User: The target is the PTS glucose transporter subunit IIA from Enterococcus: MIVLDGIFLYLKEGIKVFFYKKNKINLYNPVDGNVKFIDESTDPVFAQKLLGDGFIVEPQKGSIYSPVNGRVTTIFPTKHAIGLTTSNGDELLLHMGINTVEMKGDGFEIFTKENELVTQDTLLAEIDINKIKERGYSSEIIVVITKNEKDFVVLNNIGILPHSKEIGSLSNGM

The starting nanobody is: DVQLQASGGGSVQAGGSLRLSCVASQNVDDFRFLGWYRQVPGSQRERVALIMYVFISYAGSVEGRFTISRDNAKNSIYLQMNNLKPEDSAVYYCRAVRGTEYWGQGTQVTVSS

Structure prediction before any mutation:
Amino acid sequence: MIVLDGIFLYLKEGIKVFFYKKNKINLYNPVDGNVKFIDESTDPVFAQKLLGDGFIVEPQKGSIYSPVNGRVTTIFPTKHAIGLTTSNGDELLLHMGINTVEMKGDGFEIFTKENELVTQDTLLAEIDINKIKERGYSSEIIVVITKNEKDFVVLNNIGILPHSKEIGSLSNGM
Amino acid sequence: DVQLQASGGGSVQAGGSLRLSCVASQNVDDFRFLGWYRQVPGSQRERVALIMYVFISYAGSVEGRFTISRDNAKNSIYLQMNNLKPEDSAVYYCRAVRGTEYWGQGTQVTVSS
Repeated sequence: MIVLDGIFLYLKEGIKVFFYKKNKINLYNPVDGNVKFIDESTDPVFAQKLLGDGFIVEPQKGSIYSPVNGRVTTIFPTKHAIGLTTSNGDELLLHMGINTVEMKGDGFEIFTKENELVTQDTLLAEIDINKIKERGYSSEIIVVITKNEKDFVVLNNIGILPHSKEIGSLSNGM
Repeated sequence: DVQLQASGGGSVQAGGSLRLSCVASQNVDDFRFLGWYRQVPGSQRERVALIMYVFISYAGSVEGRFTISRDNAKNSIYLQMNNLKPEDSAVYYCRAVRGTEYWGQGTQVTVSS
């Protein structure tokens, strides 16, 4: 058996068999807090998976790290959301709070930039949880897989967890 | 109450183009989510493209061929479909969400080989 970078070759006399394998995409907790399933979101846009499958975190702290190893594609002008891609071409949206676009950047500080390569240890943003709540918004952190509607999240760890901890993986649906 | 009127469907040869339009009865610039979906008989309705604020995403099967856009002055959402394939044949629906969700009535796209 010969293994070539995500391709498995099994050579038998007179017969060649080719297998193709995508890289595994791990998901990491973006923030110290309570990791929950996406359907527990208080926002029906997210809970009903209109943007895709994902997960949420009720943050205990305001330091937001990348949920994937990948690249920053979009930083919203209002600073409340960041778009990301993976090496497999998956697209993710990291959305900080619910309806927090209305804060117009107040309470959000961005430490990354478009096209930056990021890992689970990369600080992306600081959010002011107290200000978000004082303004009447949820501070819930939402991560959704947006490109292929049939892609889904497998969570292996939920509950109160530190940032950057591996919590699951992205699975491609067909 | 918001009504969405979809149009622009039709029959086209493979490789051709169509532009779908969806006109809302009210201003669309405060909708949190705008999308296009498609459905073939016997299947679930599937998402083709979406807009949420400045974020745009496409299903992998249409990326590079389809473009979603909005024109707030015309209360309209568009889907430009290029290099159409027979598997793109479906009824296409626009969707808009502002607390409540709204659907267009659908417009048929038929792509012949």

How does it sit?

Model: Numbering runs sequentially along each chain, without an antibody scheme. The binder's CDR2 covers a largely hydrophobic surface: M52 meets target F46 and L51, V54 and F55 meet F76, and Y53 meets V101. Binder F33 in CDR1, and R95 and V97 in CDR3, rest against target L50. Binder R32 forms a salt bridge with D43 and a hydrogen bond to N99, while framework R47 hydrogen-bonds to the target's backbone. All structures and binding effects here are computed estimates that experiments would have to confirm.

User: What does mutating the binder from R to N at position 32 do?

Model: Predicted affinity is much lower, and no reliable pose emerges. Asparagine is short and neutral, so it cannot replace the salt bridge to target D43, which suggests that this pairing anchors CDR1.

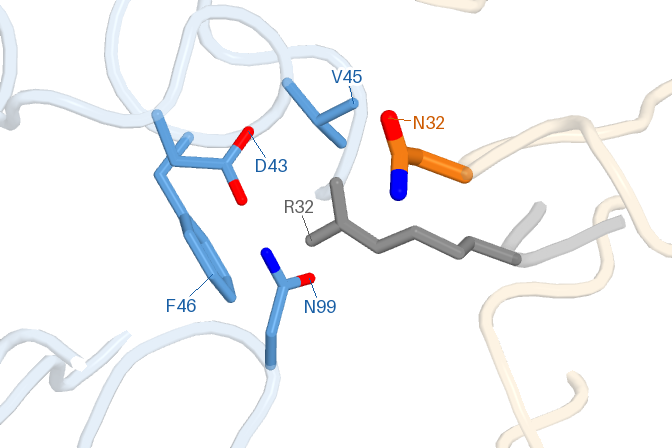
Binder R to N at position 32 beside target D43 and N99, with the old side chain gray, the new one orange and target residues blue. Here and below, any dashes link polar atoms that lie close in one sampled model; only those that persist from model to model count as bonds in the text.

User: How about M to K at position 52, Y to E at 53 and Y to F at 58?

Model: The modelled interface deteriorates badly, leaving the binder's placement uncertain. Lysine would bring a charge against the target's oily F46 and L51, a plausible cost, though the three mutations cannot be separated.

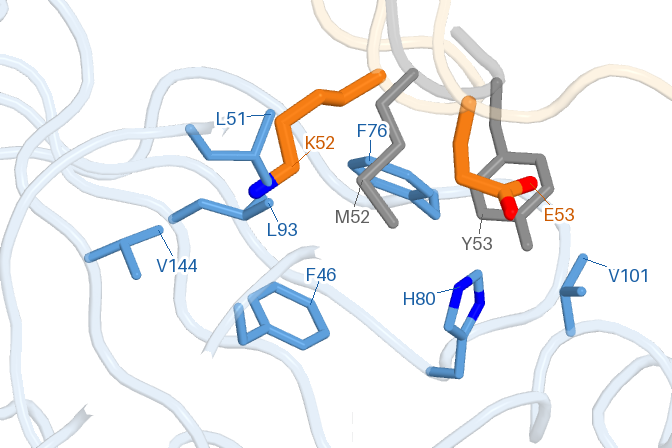
M to K at 52 and Y to E at 53, laid onto the earlier pose near target F46, L51 and V101.

User: And R to K at position 32, Y to L at 53 and V to Y at 54?

Model: This mutant is expected to reduce affinity. Lysine keeps the charge facing target D43, while the side chains against V101 and F76 change shape. Without a dependable pose, the cause stays unclear.

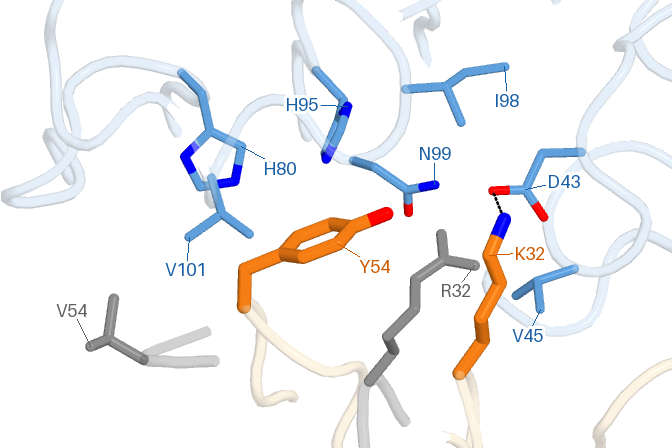
R to K at 32 and V to Y at 54, with target D43, N99 and V101.

User: What about R to Y at position 32, Y to R at 53 and Y to R at 58?

Model: These are expected to hurt considerably, and the binder finds no convincing position. Tyrosine gives up the salt bridge to target D43, which may be enough, although the new CDR2 arginines could contribute.

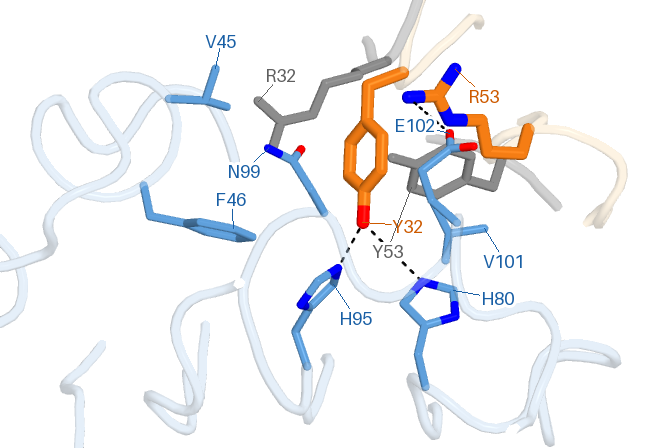
R to Y at 32 and Y to R at 53, near target H80, H95 and N99.

User: Is S to A at position 57 any different?

Model: Predicted affinity is about the same, so the starting design stays. Alanine loses the hydrogen bond to the backbone of target T146, while binder R47 gains packing against E149. The serine's bond appears dispensable.

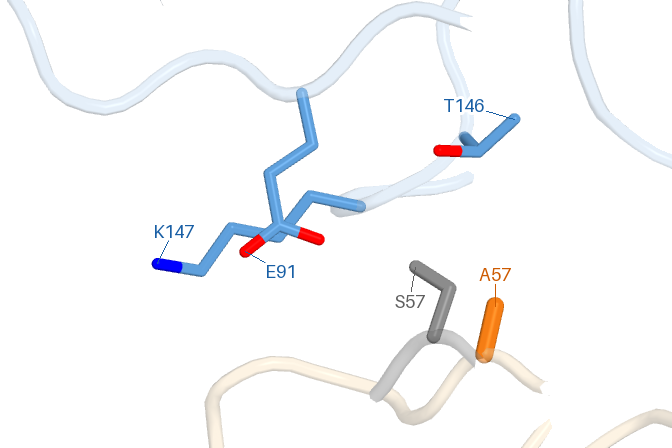
S to A at 57, beside target E91, T146 and K147.

User: And S to D at position 57?

Model: That is expected to reduce affinity sharply, with no trustworthy pose. Since alanine is tolerated, the lost hydroxyl is an unlikely cause. More probably, aspartate's negative charge is repelled by nearby target E91.

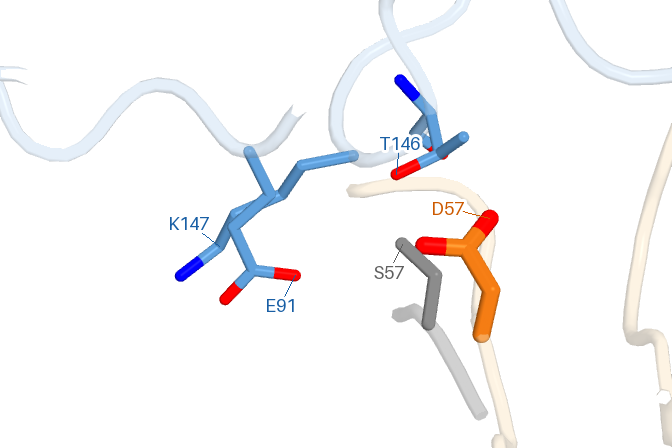
S to D at 57, beside target E91, T146 and K147.

User: What happens with L to P at position 50, I to Q at 56 and S to R at 57?

Model: The modelled interface deteriorates severely, and the pose is unresolved. Binder L50 originally rests on target L51, and proline could both remove that contact and distort the strand entering CDR2. The other mutations' effects are unknown here.

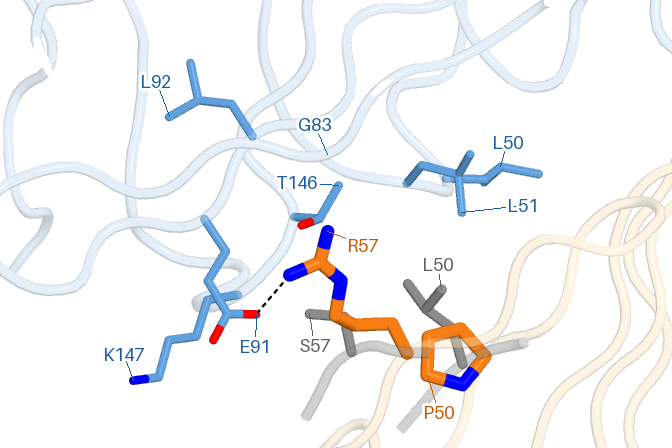
S to R at 57 and L to P at 50, with target L51, E91 and T146.

User: How about R to D at position 32, L to I at 50, Y to W at 53 and F to Y at 55?

Model: Predicted affinity is lower, with no settled arrangement to inspect. Three mutations are fairly conservative, but aspartate reverses the charge facing target D43, making repulsion a reasonable suspect.

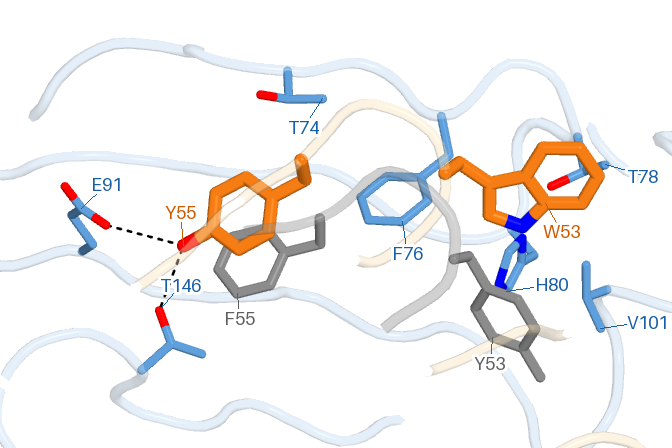
F to Y at 55 and Y to W at 53, near target F76, H80 and V101.

User: What does V to I at position 54 do?

Model: It is expected to make little difference and is not carried forward. Isoleucine keeps valine's contact with target F76 and also reaches P77, so there seems to be room for a larger hydrophobic group.

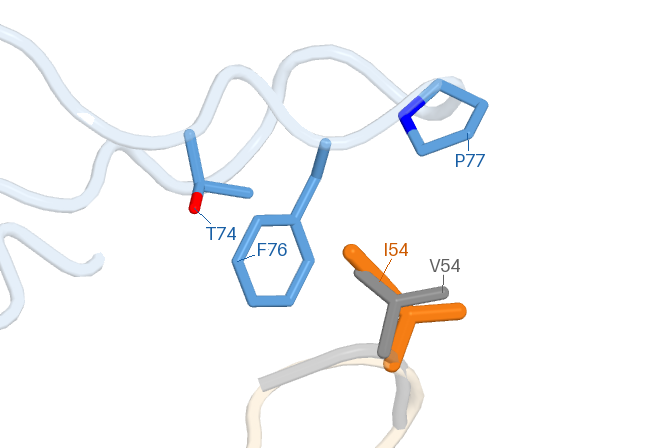
V to I at 54, with target T74, F76 and P77.

User: And R to Y at position 32, F to N at 55 and V to F at 97?

Model: The combination is expected to hurt greatly and yields no credible pose. It removes the charge facing target D43, takes a ring away from F76 and L93, and adds bulk against target L50. Any of these might matter.

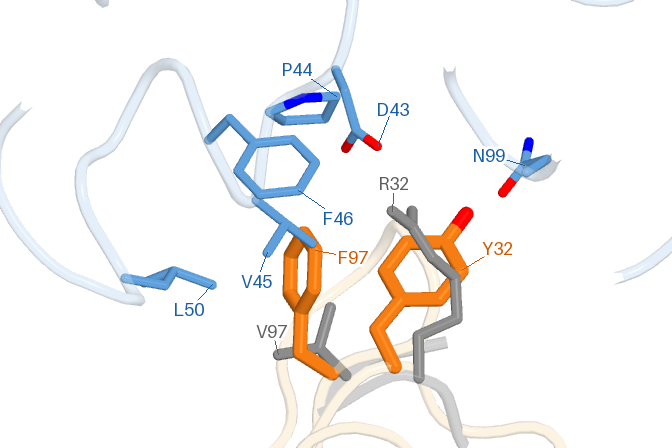
R to Y at 32 and V to F at 97, laid onto the earlier pose near target D43 and L50.

User: What about R to Q at position 32, V to F at 54, I to K at 56 and S to Y at 57?

Model: Predicted affinity is far lower, and the starting design remains the best design so far. The placement is again uncertain. Glutamine cannot form a salt bridge with target D43, echoing the asparagine mutant, but the CDR2 mutations are not isolated.

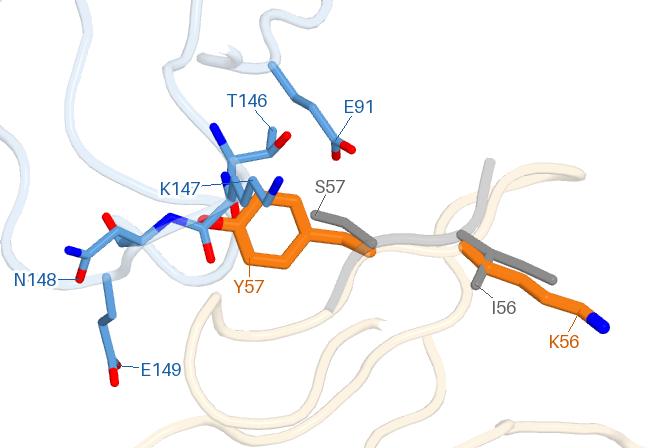
S to Y at 57 and I to K at 56, laid onto the earlier pose near target E91, T146 and K147.

User: How does M to F at position 52 fare?

Model: The modelled interface improves greatly, making this the best design so far. Phenylalanine keeps methionine's contacts with target F46 and L51 and adds V45. Its broad, rigid ring probably fills this hydrophobic patch more fully.

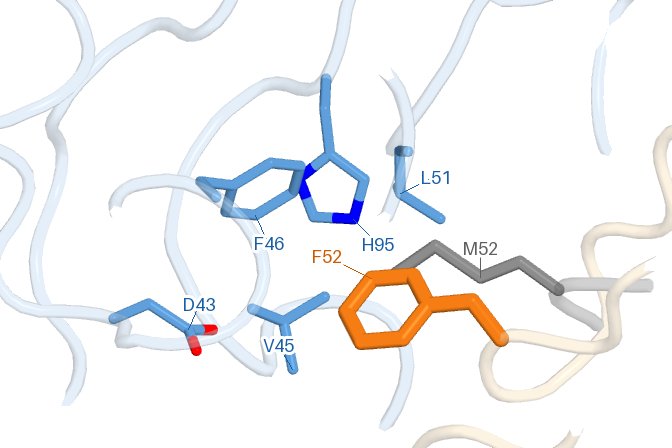
M to F at 52, with target V45, F46 and L51.

User: On that design, what about R to K at position 32, Y to E at 53, F to L at 55 and S to R at 57?

Model: Together they are expected to enhance affinity, and all are carried forward. Binder K32 keeps the bonds to D43 and N99 and adds contact with V45. Binder E53 trades tyrosine's hydrogen bond to N99 for bonds to H80 and H95. Binder R57 forms a salt bridge with E91 and a hydrogen bond to T146, and binder E63 no longer sits unfavorably close to E91. These gains seem to outweigh L55's looser fit against target F76 and L93.

K32, E53 and R57 each appear in earlier mutants that fare worse, so a combination's outcome says little about any one member.

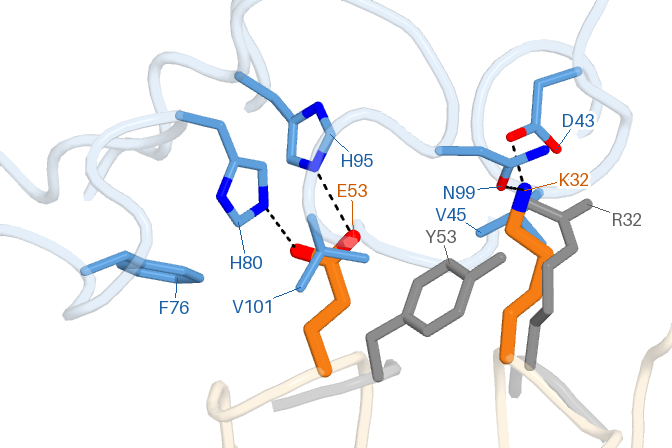
Y to E at 53 and R to K at 32, with target D43, H80, H95 and N99.

User: And then F to S at position 52, R to I at 57 and R to L at 95?

Model: Against the best design so far, predicted affinity is much lower, and no pose is dependable. Serine would vacate the patch around target F46, isoleucine cannot pair with E91, and leucine alters the contact with target L50. The first two are plausible causes.

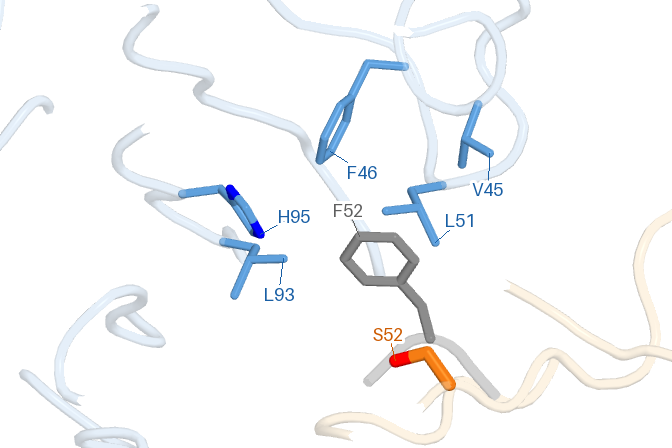
F to S at 52, with target V45, F46, L51 and H95.

User: What about K to R at position 32, F to Y at 33, E to Y at 53 and R to S at 57?

Model: The modelled interface deteriorates markedly, so the best design so far stands. Binder R32 keeps only the D43 salt bridge, Y53 loses the histidine bonds, and S57 loses the pairing with E91, which binder E63 again approaches. Binder Y33 gains a hydrogen bond to the backbone of target L50 but loses V45, apparently too little compensation.

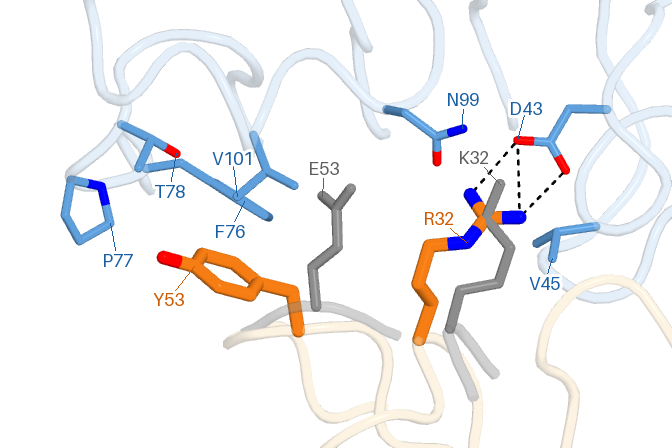
E to Y at 53 and K to R at 32, with target D43, F76 and V101.

User: And D to S at position 29, V to F at 54 and E to S at 101?

Model: This mutant is expected to help and becomes the best design so far. Binder F54 extends the packing from target F76 to P77, while binder R47 loses its backbone hydrogen bond to E149. Neither serine makes steady contact. Since isoleucine also reaches P77 without benefit, the contacts do not fully explain the gain.

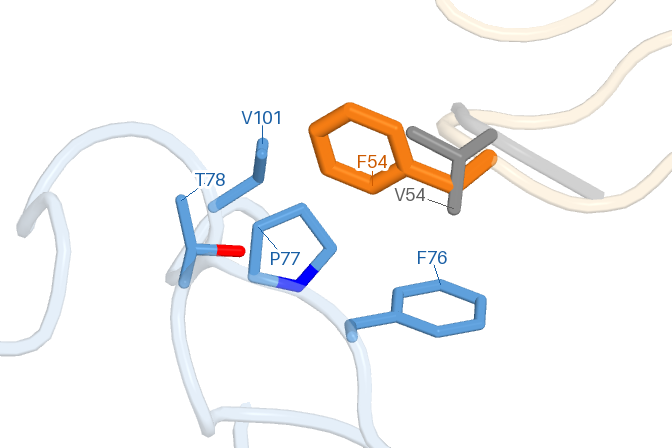
V to F at 54, with target F76, P77 and T78.

User: Which design is best overall, and what does this target want?

Model: That mutant, with a confidently modelled interface and far higher predicted affinity than the start: DVQLQASGGGSVQAGGSLRLSCVASQNVSDFKFLGWYRQVPGSQRERVALIFEFLIRYAGSVEGRFTISRDNAKNSIYLQMNNLKPEDSAVYYCRAVRGTSYWGQGTQVTVSS

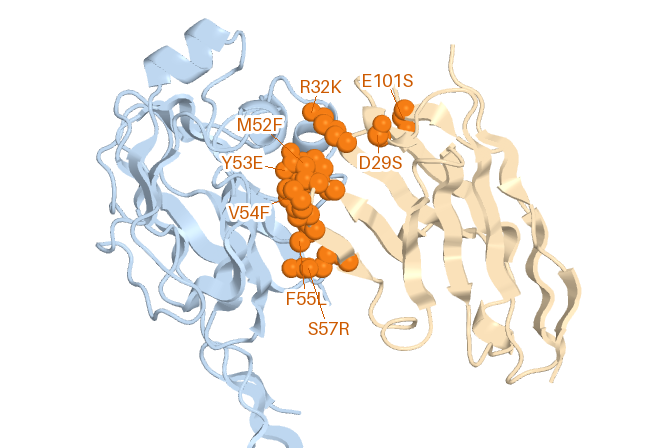
The final complex, with the target pale blue, the binder pale orange and side chains that differ from the start as orange spheres.

The predictions favor an aromatic ring at binder position 52, against target V45, F46 and L51, as the clearest single gain. They also favor a long, positive side chain at 32 for target D43. With support only from combinations, they favor glutamate at 53 for H80 and H95, arginine at 57 for E91, and phenylalanine at 54 over F76 and P77. Binder F33, L50 and R95 stay in place around target L50 and L51. The changes to avoid are losing the charge at 32, placing an acid at 57 and, less certainly, putting a polar residue at 52 or proline at 50.